Shaping a helical minibinder against CheY

The starting design is an 83-residue minibinder that lays its first and third helices against the chemotaxis protein CheY from Pontibacillus.

Target sequence: MYSVMLVDDSKLTRSFLKDQLTNSNYHVIAEAADGLEAIELFRLHKPDVTVLDIMIPYYCGMSCLRKMLEIDPTSSIIMCSSIGQQYHIQQSLCLGAKDYIVKPQFNSLKTVLDNVISSI

Starting binder sequence: SDDDDVGESREELEEIGAEAMQMFEELERQGMGTRRELREIRRMLRRFKRDMQRKSRRSLLRQLYKIAVRILLIARRAYAAAQ

Backbone model:
Amino acid sequence: MYSVMLVDDSKLTRSFLKDQLTNSNYHVIAEAADGLEAIELFRLHKPDVTVLDIMIPYYCGMSCLRKMLEIDPTSSIIMCSSIGQQYHIQQSLCLGAKDYIVKPQFNSLKTVLDNVISSI
Amino acid sequence: SDDDDVGESREELEEIGAEAMQMFEELERQGMGTRRELREIRRMLRRFKRDMQRKSRRSLLRQLYKIAVRILLIARRAYAAAQ
């Protein structure tokens, strides 16, 4: 069983992501709605995987990505964002994100998680 | 318990339903989507509101998922065209 943290200010989006993980090897142990909360919960829970939106209050998801990888460079972080432009995808991967999901392709979440976990 | 699930579930569904409505209103404000697409989403939102007292939490969440997918695909198309 792998632990997952969800970071997105939309309760609707977090509900969709949780639904995608129903009856899977993944369980959601933490949810954050902003960047400060995300960092606190990341340190506390040390999730196996973090699913991270870019457009979140107070601190953008790119800043959270950098900070999380400073805390733990081996952590698996997957971006899940409405921003689908190639520049932002490439920037996230360059910073160390393992993969990028463009909303509303929520149904790819389990496959993306499986690929990331199998590559460790 | 069942009582906790029912009360909490209804409030959560109302919250995420309101969130979906706000997403649609923003889409309309920005002039995104064809007349047909907007009409379809309005119909789906009316159905969701009508079904709130009659359908299961899972069924209502599935309705909201379909609404949100349509909204986000329209928005993504509009942003791609602007670039």
């Amino acid at each position: 069983m792998y632990s997952v943290m969800l970071v997105d200010d939309s309760k609707l989006t977090r509900s969709f992501l949780k639904d995608q993980l129903t009856n899977s090897n993944y369980h959601v142990i933490a949810e954050a709605a902003d960047g400060l909360e995300a960092i606190e919960l990341f340190r506390l829970h040390k999730p196996d995987v973090t699913v991270l939106d870019i457009m979140i209050p107070y601190y953008c998801g790119m800043s959270c990505l950098r900070k999380m990888l400073e805390i733990d460079p081996t952590s698996s972080i997957i971006m899940c964002s409405s921003i689908g432009q190639q520049y932002h995808i490439q920037q996230s991967l360059c910073l160390g994100a393992k993969d990028y999901i463009v909303k509303p392709q929520f149904n790819s979440l389990k496959t993306v998680l499986d690929n990331v976990i199998s590559s460790i | 318990s069942d009582d906790d699930d029912v009360g909490e579930s209804r409030e959560e569904l109302e919250e995420i339903g309101a969130e979906a409505m706000q997403m649609f209103e923003e889409l309309e404000r920005q002039g995104m989507g064809t007349r047909r697409e907007l009409r379809e989403i309005r119909r789906m939102l009316r159905r969701f509101k009508r079904d709130m007292q009659r359908k299961s939490r899972r069924s209502l969440l599935r309705q909201l998922y379909k609404i949100a997918v349509r909204i986000l695909l329209i928005a993504r198309r509009a942003y791609a065209a602007a670039q």

All structures and effects described here come from computational prediction rather than measurement, and real binding may differ.

On the binder's first helix, Glu12, Glu15 and Ile16 gather around target Lys11, with Glu15 forming a salt bridge. Binder Glu19 hydrogen bonds to target Ser10 and to the backbone of target Lys11 and Leu12. On the binder's third helix, Leu61, Tyr65 and Ala68 surround target Phe16, Leu64 meets target Leu12, and Val69, Leu72 and Leu73 cover target Pro104. Each variant is made from the best design so far, called the parent. Residues belong to the binder unless marked as the target's.

The first variant, Glu8Tyr, is predicted to bind far worse than the starting design. Glu8 lies in a loop and has no lasting contact with the target. With tyrosine there, the binder cannot be placed reliably, and the contacts do not explain why. The change is dropped.

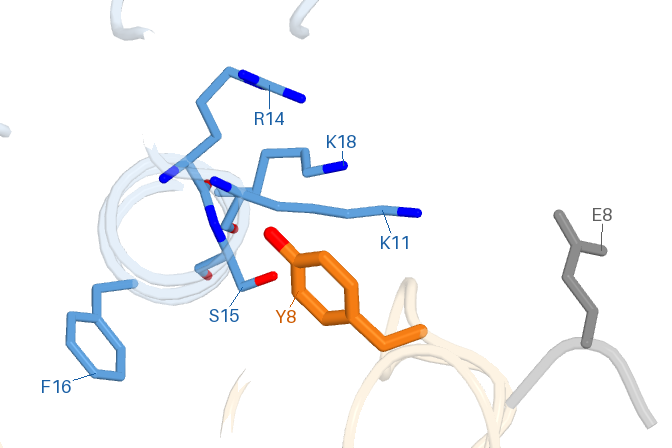
Glu8Tyr is overlaid on the parent's pose near target Lys11, Ser15 and Lys18, with the old side chain gray, the new one orange and target residues blue. In every panel, a dashed line is a polar contact in that particular model; a bond that most other predictions lack is treated as absent in the text.

Leu61Arg also makes predicted binding far worse. Leu61 rests against the ring of target Phe16, whereas the arginine variant has no well-defined docking position. Trading a hydrophobic contact for a flexible, charged side chain may cost more than this interface can bear. The starting design remains the parent.

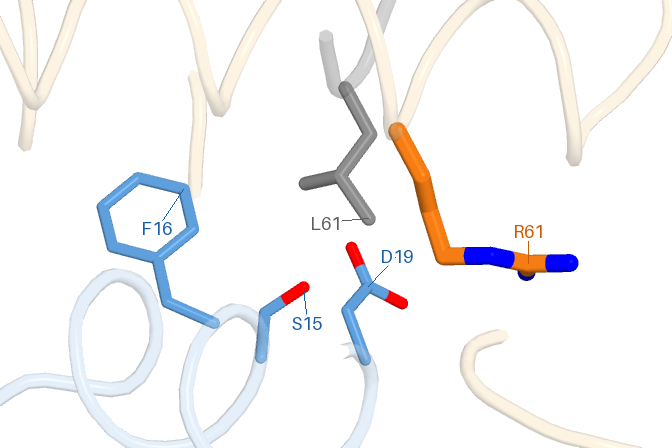
Leu61Arg is shown with target Ser15, Phe16 and Asp19.

Met23Ile/Val69Met/Arg76Ile is expected to bind far worse and is set aside. In the parent, Val69 sits against target Pro104, Met23 grazes target Leu12, and Arg76 skims target Val102 through Pro104. The modelled complex is too uncertain to show new contacts, and the loss cannot be assigned to any single change.

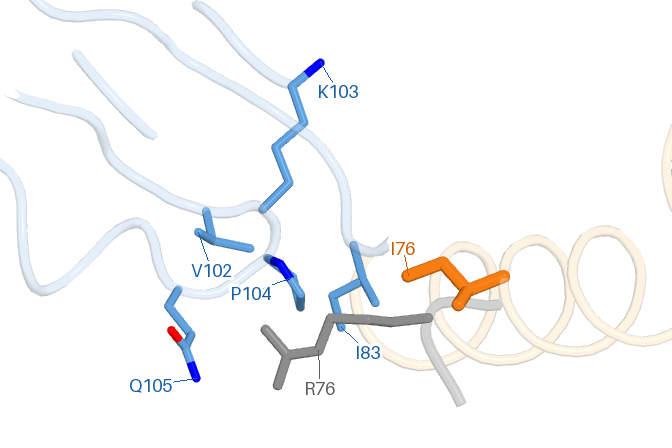
Arg76Ile is shown beside target Ile83, Val102, Lys103 and Pro104.

For Met23Gln/Tyr65Phe, the prediction is again much worse binding, with no dependable placement. Tyr65 lies against target Phe16 and Phe106, and phenylalanine keeps its ring but removes the hydroxyl. Glutamine makes position 23, near target Leu12, more polar. Either change could be responsible, and neither is kept.

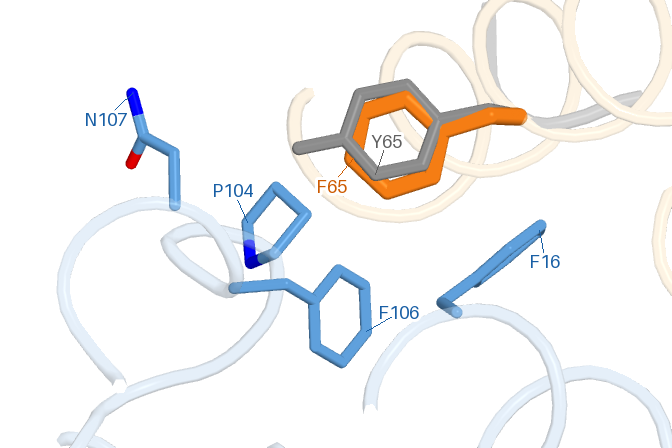
Tyr65Phe is overlaid on the parent's pose near target Phe16, Pro104 and Phe106.

Ile16Phe/Leu61Arg is predicted to bind better and becomes the parent. Binder Phe16 keeps the isoleucine's contacts with target Lys11 and Leu12 and extends to target Ser15. Arg61 exchanges the leucine's packing for a salt bridge with target Asp19 and a hydrogen bond to the backbone of target Ser15. Further along, Leu72, Arg76 and Tyr79 gain contacts with target Lys103, Val102 and Ser82, respectively, although Glu15 loses its salt bridge and Tyr65 leaves target Phe106. Since Leu61Arg alone fared badly, the arginine appears to need the support of the larger side chain at position 16.

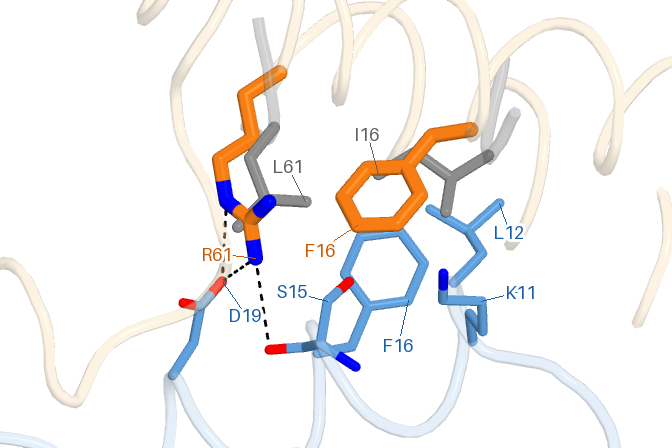
Ile16Phe/Leu61Arg is shown with target Lys11, Leu12, Ser15, Phe16 and Asp19.

On this new parent, Phe16Gln gives worse predicted binding. Glutamine still reaches target Leu12 but gives up target Lys11 and Ser15, and Tyr79 loses a contact with target Ile83. A narrow, polar side chain probably covers this patch of helix less well than a broad ring does. Phenylalanine stays.

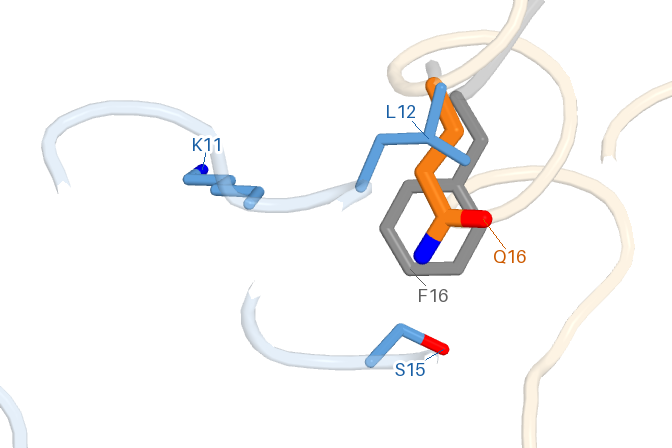
Phe16Gln is shown facing target Lys11, Leu12 and Ser15.

The variant Glu15Asp/Arg61Val is computed to bind far worse and is discarded. Asp15 forms a salt bridge with target Lys11, which Glu15 only brushes in the parent. Val61 rests on target Phe16 but cannot reproduce the arginine's bonds to target Ser15 and Asp19. Tyr65 regains target Phe106, while Leu72 parts from target Lys103 and Tyr79 from target Ser82 and Ile83. Losing the arginine is a plausible cause, though the two changes are not tested separately.

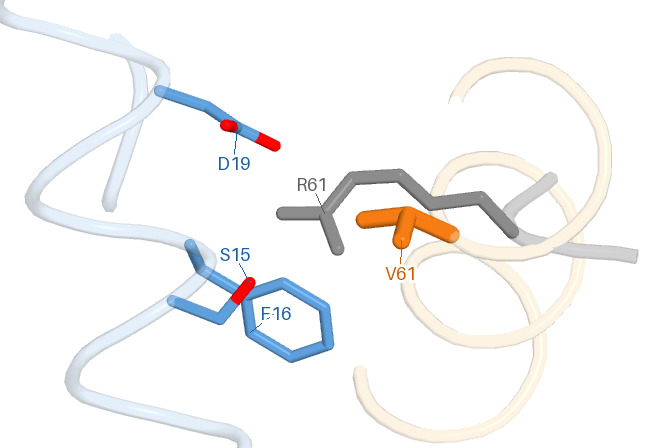
Arg61Val is shown near target Ser15, Phe16 and Asp19.

With Phe16Ala, predicted binding is far worse, and no clear bound arrangement emerges. A methyl group presumably cannot span target Lys11, Leu12 and Ser15 as the ring does. Together with the milder loss for glutamine, this suggests that side-chain reach matters here. The parent is unchanged.

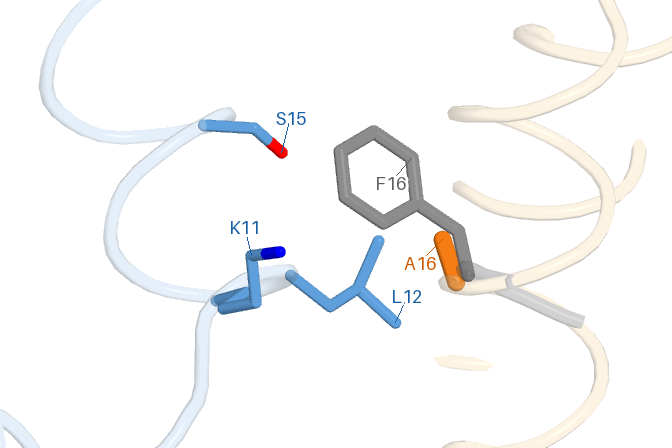
Phe16Ala is overlaid on the parent's pose beside target Lys11, Leu12 and Ser15.

Leu64Val is expected to bind worse, so leucine is retained. Leu64 makes only glancing contact with target Phe16 in the parent, while valine settles against target Leu12. Glu15 recovers its salt bridge with target Lys11, and Tyr79 loses target Ile83. These mixed gains and losses do not clearly explain the result.

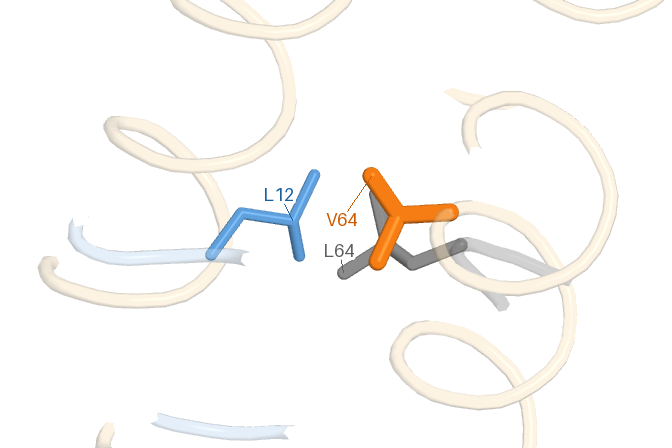
Leu64Val is shown next to target Leu12.

Tyr65Leu/Val69Trp leads to much worse predicted binding and is rejected. It removes the aromatic ring that meets target Phe16 and puts a very large side chain where valine fits against target Pro104. Lost packing or new crowding could each be to blame, but the complex is too poorly defined to distinguish them.

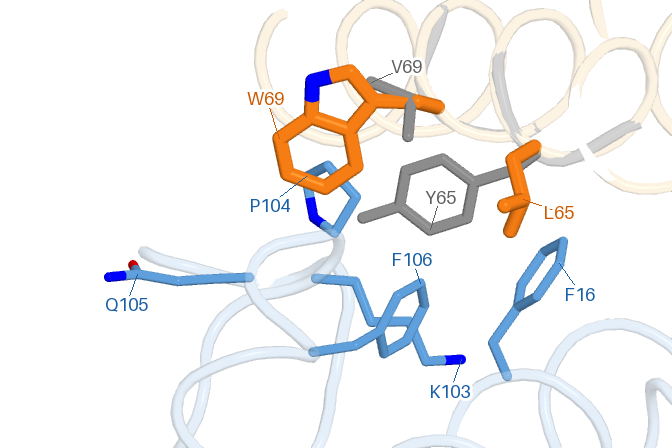
Tyr65Leu/Val69Trp is overlaid on the parent's pose with target Phe16, Pro104 and Phe106.

Phe24Leu/Arg61Tyr/Ala68Gln is predicted to bind far worse. Position 24 has no persistent target contact before or after. Tyr61 hydrogen bonds to target Ser15 and lies against target Phe16, but it lacks the charge for the salt bridge with target Asp19. Gln68 keeps the alanine's contact with target Phe16, reaches target Leu12 and hydrogen bonds to target Thr13. The added contacts may not repay the lost charge pair or the extra bulk at position 68, and the parent stands.

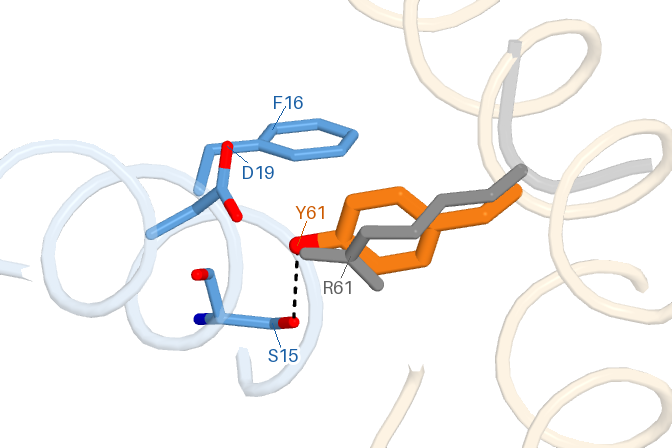
Arg61Tyr is shown alongside target Ser15, Phe16 and Asp19.

Modelled binding is also far worse for Glu15Pro/Leu64Phe/Leu72Ile, which finds no convincing position on the target. In the parent, Glu15 and Leu64 are marginal contacts, whereas Leu72 nestles among target Lys103, Pro104 and Phe106. Proline lacks the backbone hydrogen that a helix uses for bonding, so it is a reasonable suspect, but its effect is not isolated. All three changes are dropped.

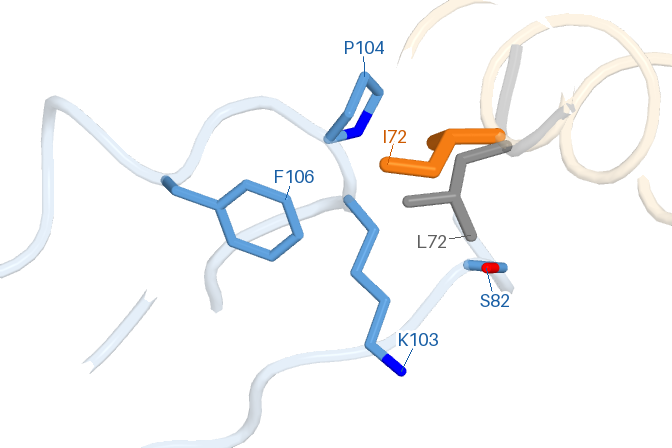
Leu72Ile is overlaid on the parent's pose among target Ser82, Lys103, Pro104 and Phe106.

Met23Glu/Ala82Gln/Gln83Asn is expected to bind worse and is not kept. Position 23 stays at the fringe of target Ser10, and the two terminal residues lose their faint contact with target Gln85. Arg76 gains a hydrogen bond to the backbone of target Lys103, but Tyr79 loses its packing against target Ser82 and its backbone hydrogen bond to target Gln85. A looser hold on this target loop may account for the decline.

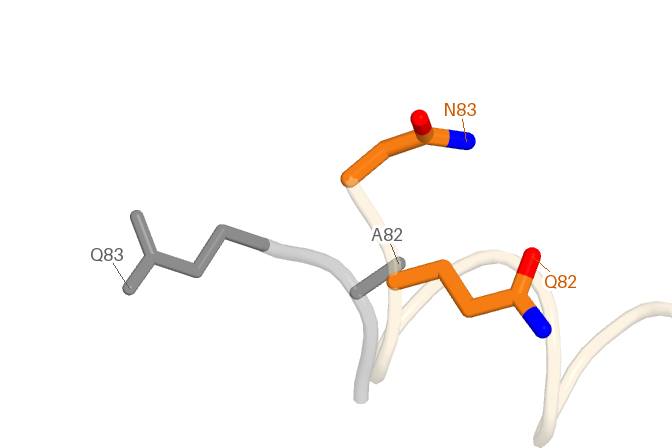
Ala82Gln and Gln83Asn are shown with the parent overlaid on the variant's pose, and no target residue is near enough to draw.

Val6Gln/Phe16Ile has far worse predicted binding and an unresolved placement, so the parent is retained. Val6 is a loop residue with no regular target partner, while binder Phe16 covers target Lys11, Leu12 and Ser15. The variant recreates the pairing of Ile16 with Arg61 that fared badly earlier. This fits a need for the ring, although Val6Gln may contribute.

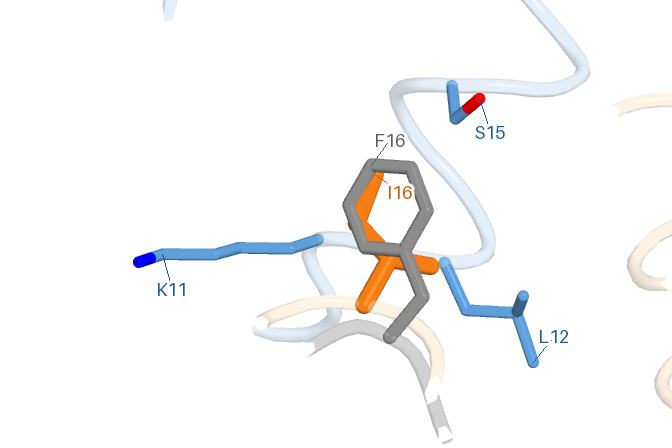
Phe16Ile is shown against target Lys11, Leu12 and Ser15.

Ser1Asp/Glu19Leu is likewise computed to bind far worse, without a trustworthy bound structure. Ser1 makes no sustained contact, but Glu19 hydrogen bonds to target Ser10 and the backbone of target Lys11 and Leu12. A carboxylate suits the exposed backbone amides at the start of a helix, and a leucine side chain cannot bond to them. That is the likelier cause, though the changes come together. Neither is carried forward.

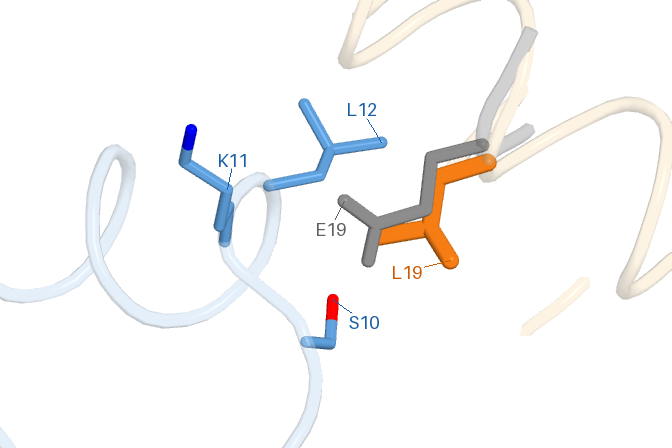
Glu19Leu is overlaid on the parent's pose at target Ser10, Lys11 and Leu12.

Glu8Tyr, now made on the parent carrying Ile16Phe/Leu61Arg, is predicted to bind far better and is adopted. Where glutamate had no stable partner, Tyr8 lies against target Ser15 and hydrogen bonds to its backbone and to target Asp19. Glu15 regains its salt bridge with target Lys11, Glu19 packs against that lysine, and Arg61 meets target Phe16. Tyrosine can donate a hydrogen bond to an aspartate that glutamate would repel. The same change was harmful in the starting design, so its benefit seems to depend on the interface that the two earlier changes establish.

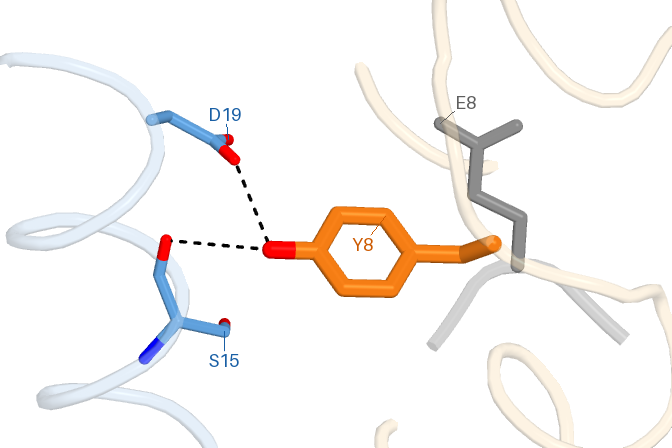
Glu8Tyr is shown with target Ser15 and Asp19.

Against this parent, Glu26Ser/Ala68Gln is expected to bind far worse and is discarded. Neither residue at position 26 engages the target. Gln68 again adds contact with target Leu12 and a hydrogen bond to target Thr13 while staying on target Phe16, but Tyr8 loses its bond to target Asp19. Accommodating the longer side chain may shift the binder unfavorably.

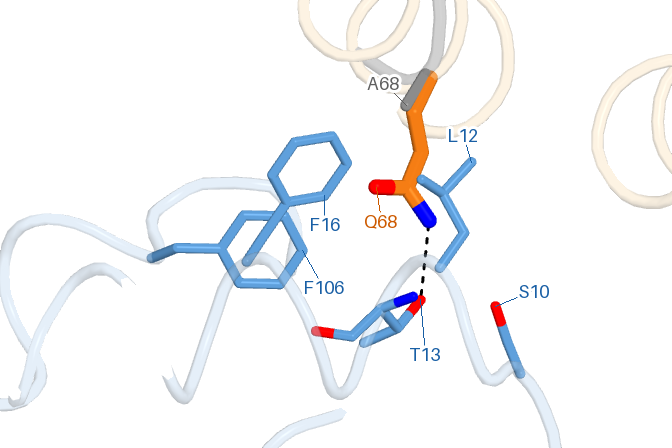
Ala68Gln is shown among target Leu12, Thr13, Phe16 and Phe106.

Ala68Gln alone also yields far worse predicted binding, this time with no reliable docking. The change is therefore damaging by itself. Alanine sits directly against target Phe16, probably in a space too tight or too nonpolar for glutamine, which fits all three variants carrying it. Alanine stays.

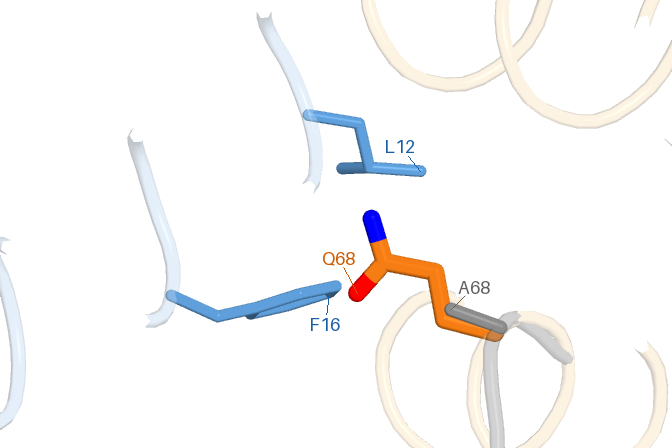
Ala68Gln is overlaid on the parent's pose near target Leu12 and Phe16.

Met23Gln/Leu72Ile/Ala75Lys is predicted to bind better and is carried forward. Gln23 turns the methionine's slight contact with target Ser10 into a hydrogen bond. Ile72 preserves the leucine's packing against target Lys103, Pro104 and Phe106, and Lys75 just reaches target Ser82, where alanine had no steady contact. Arg76 also gains target Ser82, and Tyr79 gains target Met55. The new hydrogen bond and broader loop coverage may both help, but the credit belongs to the combination. Two of these changes appeared in rejected variants, so a poor combination need not rule out its parts.

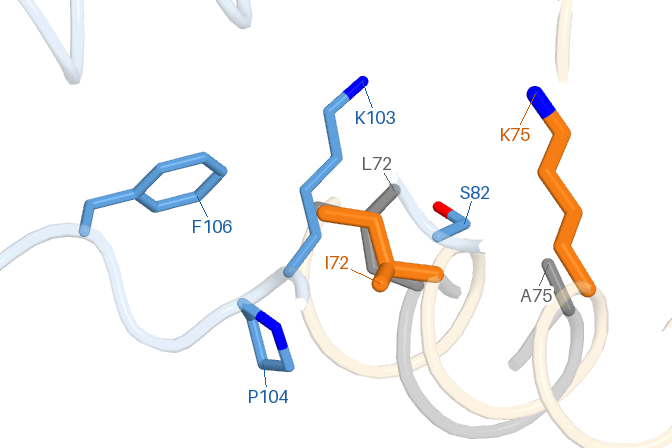
Leu72Ile and Ala75Lys are shown with target Ser82, Lys103, Pro104 and Phe106.

The best design overall carries Glu8Tyr/Ile16Phe/Met23Gln/Leu61Arg/Leu72Ile/Ala75Lys. It is predicted to bind far better than the starting design, and its interface is modelled with confidence.

Final binder sequence: SDDDDVGYSREELEEFGAEAMQQFEELERQGMGTRRELREIRRMLRRFKRDMQRKSRRSLRRQLYKIAVRIILIKRRAYAAAQ

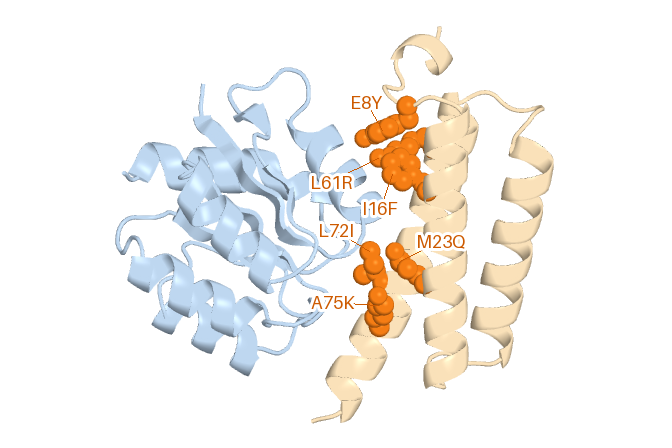
The whole final complex is shown with the target pale blue, the binder pale orange and the side chains that differ from the start as orange spheres.

The predictions favor a binder that holds both the target helix bearing Lys11 through Asp19 and the neighboring loops. At the start of that helix, they favor polar partners: Glu19 for target Ser10 and the adjacent backbone, Glu15 for target Lys11, and possibly Gln23 as a second partner for target Ser10. Along the helix, they favor an aromatic ring at binder position 16, together with Arg61 and Tyr8 converging on target Ser15 and Asp19. These three are best treated as a set, since the arginine and the tyrosine are each unfavorable alone in the starting design.

On the binder's third helix, the favored pattern is an aromatic Tyr65 and a small Ala68 against target Phe16, with medium-sized aliphatic side chains at 69, 72 and 73 over target Pro104. Arg76 and Tyr79 extend the interface across the target loops around Ser82. The predictions disfavor a smaller residue at 16, valine at 64 and glutamine at 68. Less certainly, because the evidence comes from combined changes, they also disfavor removing the charge at 19 or 61, placing proline in the first helix, and crowding position 69.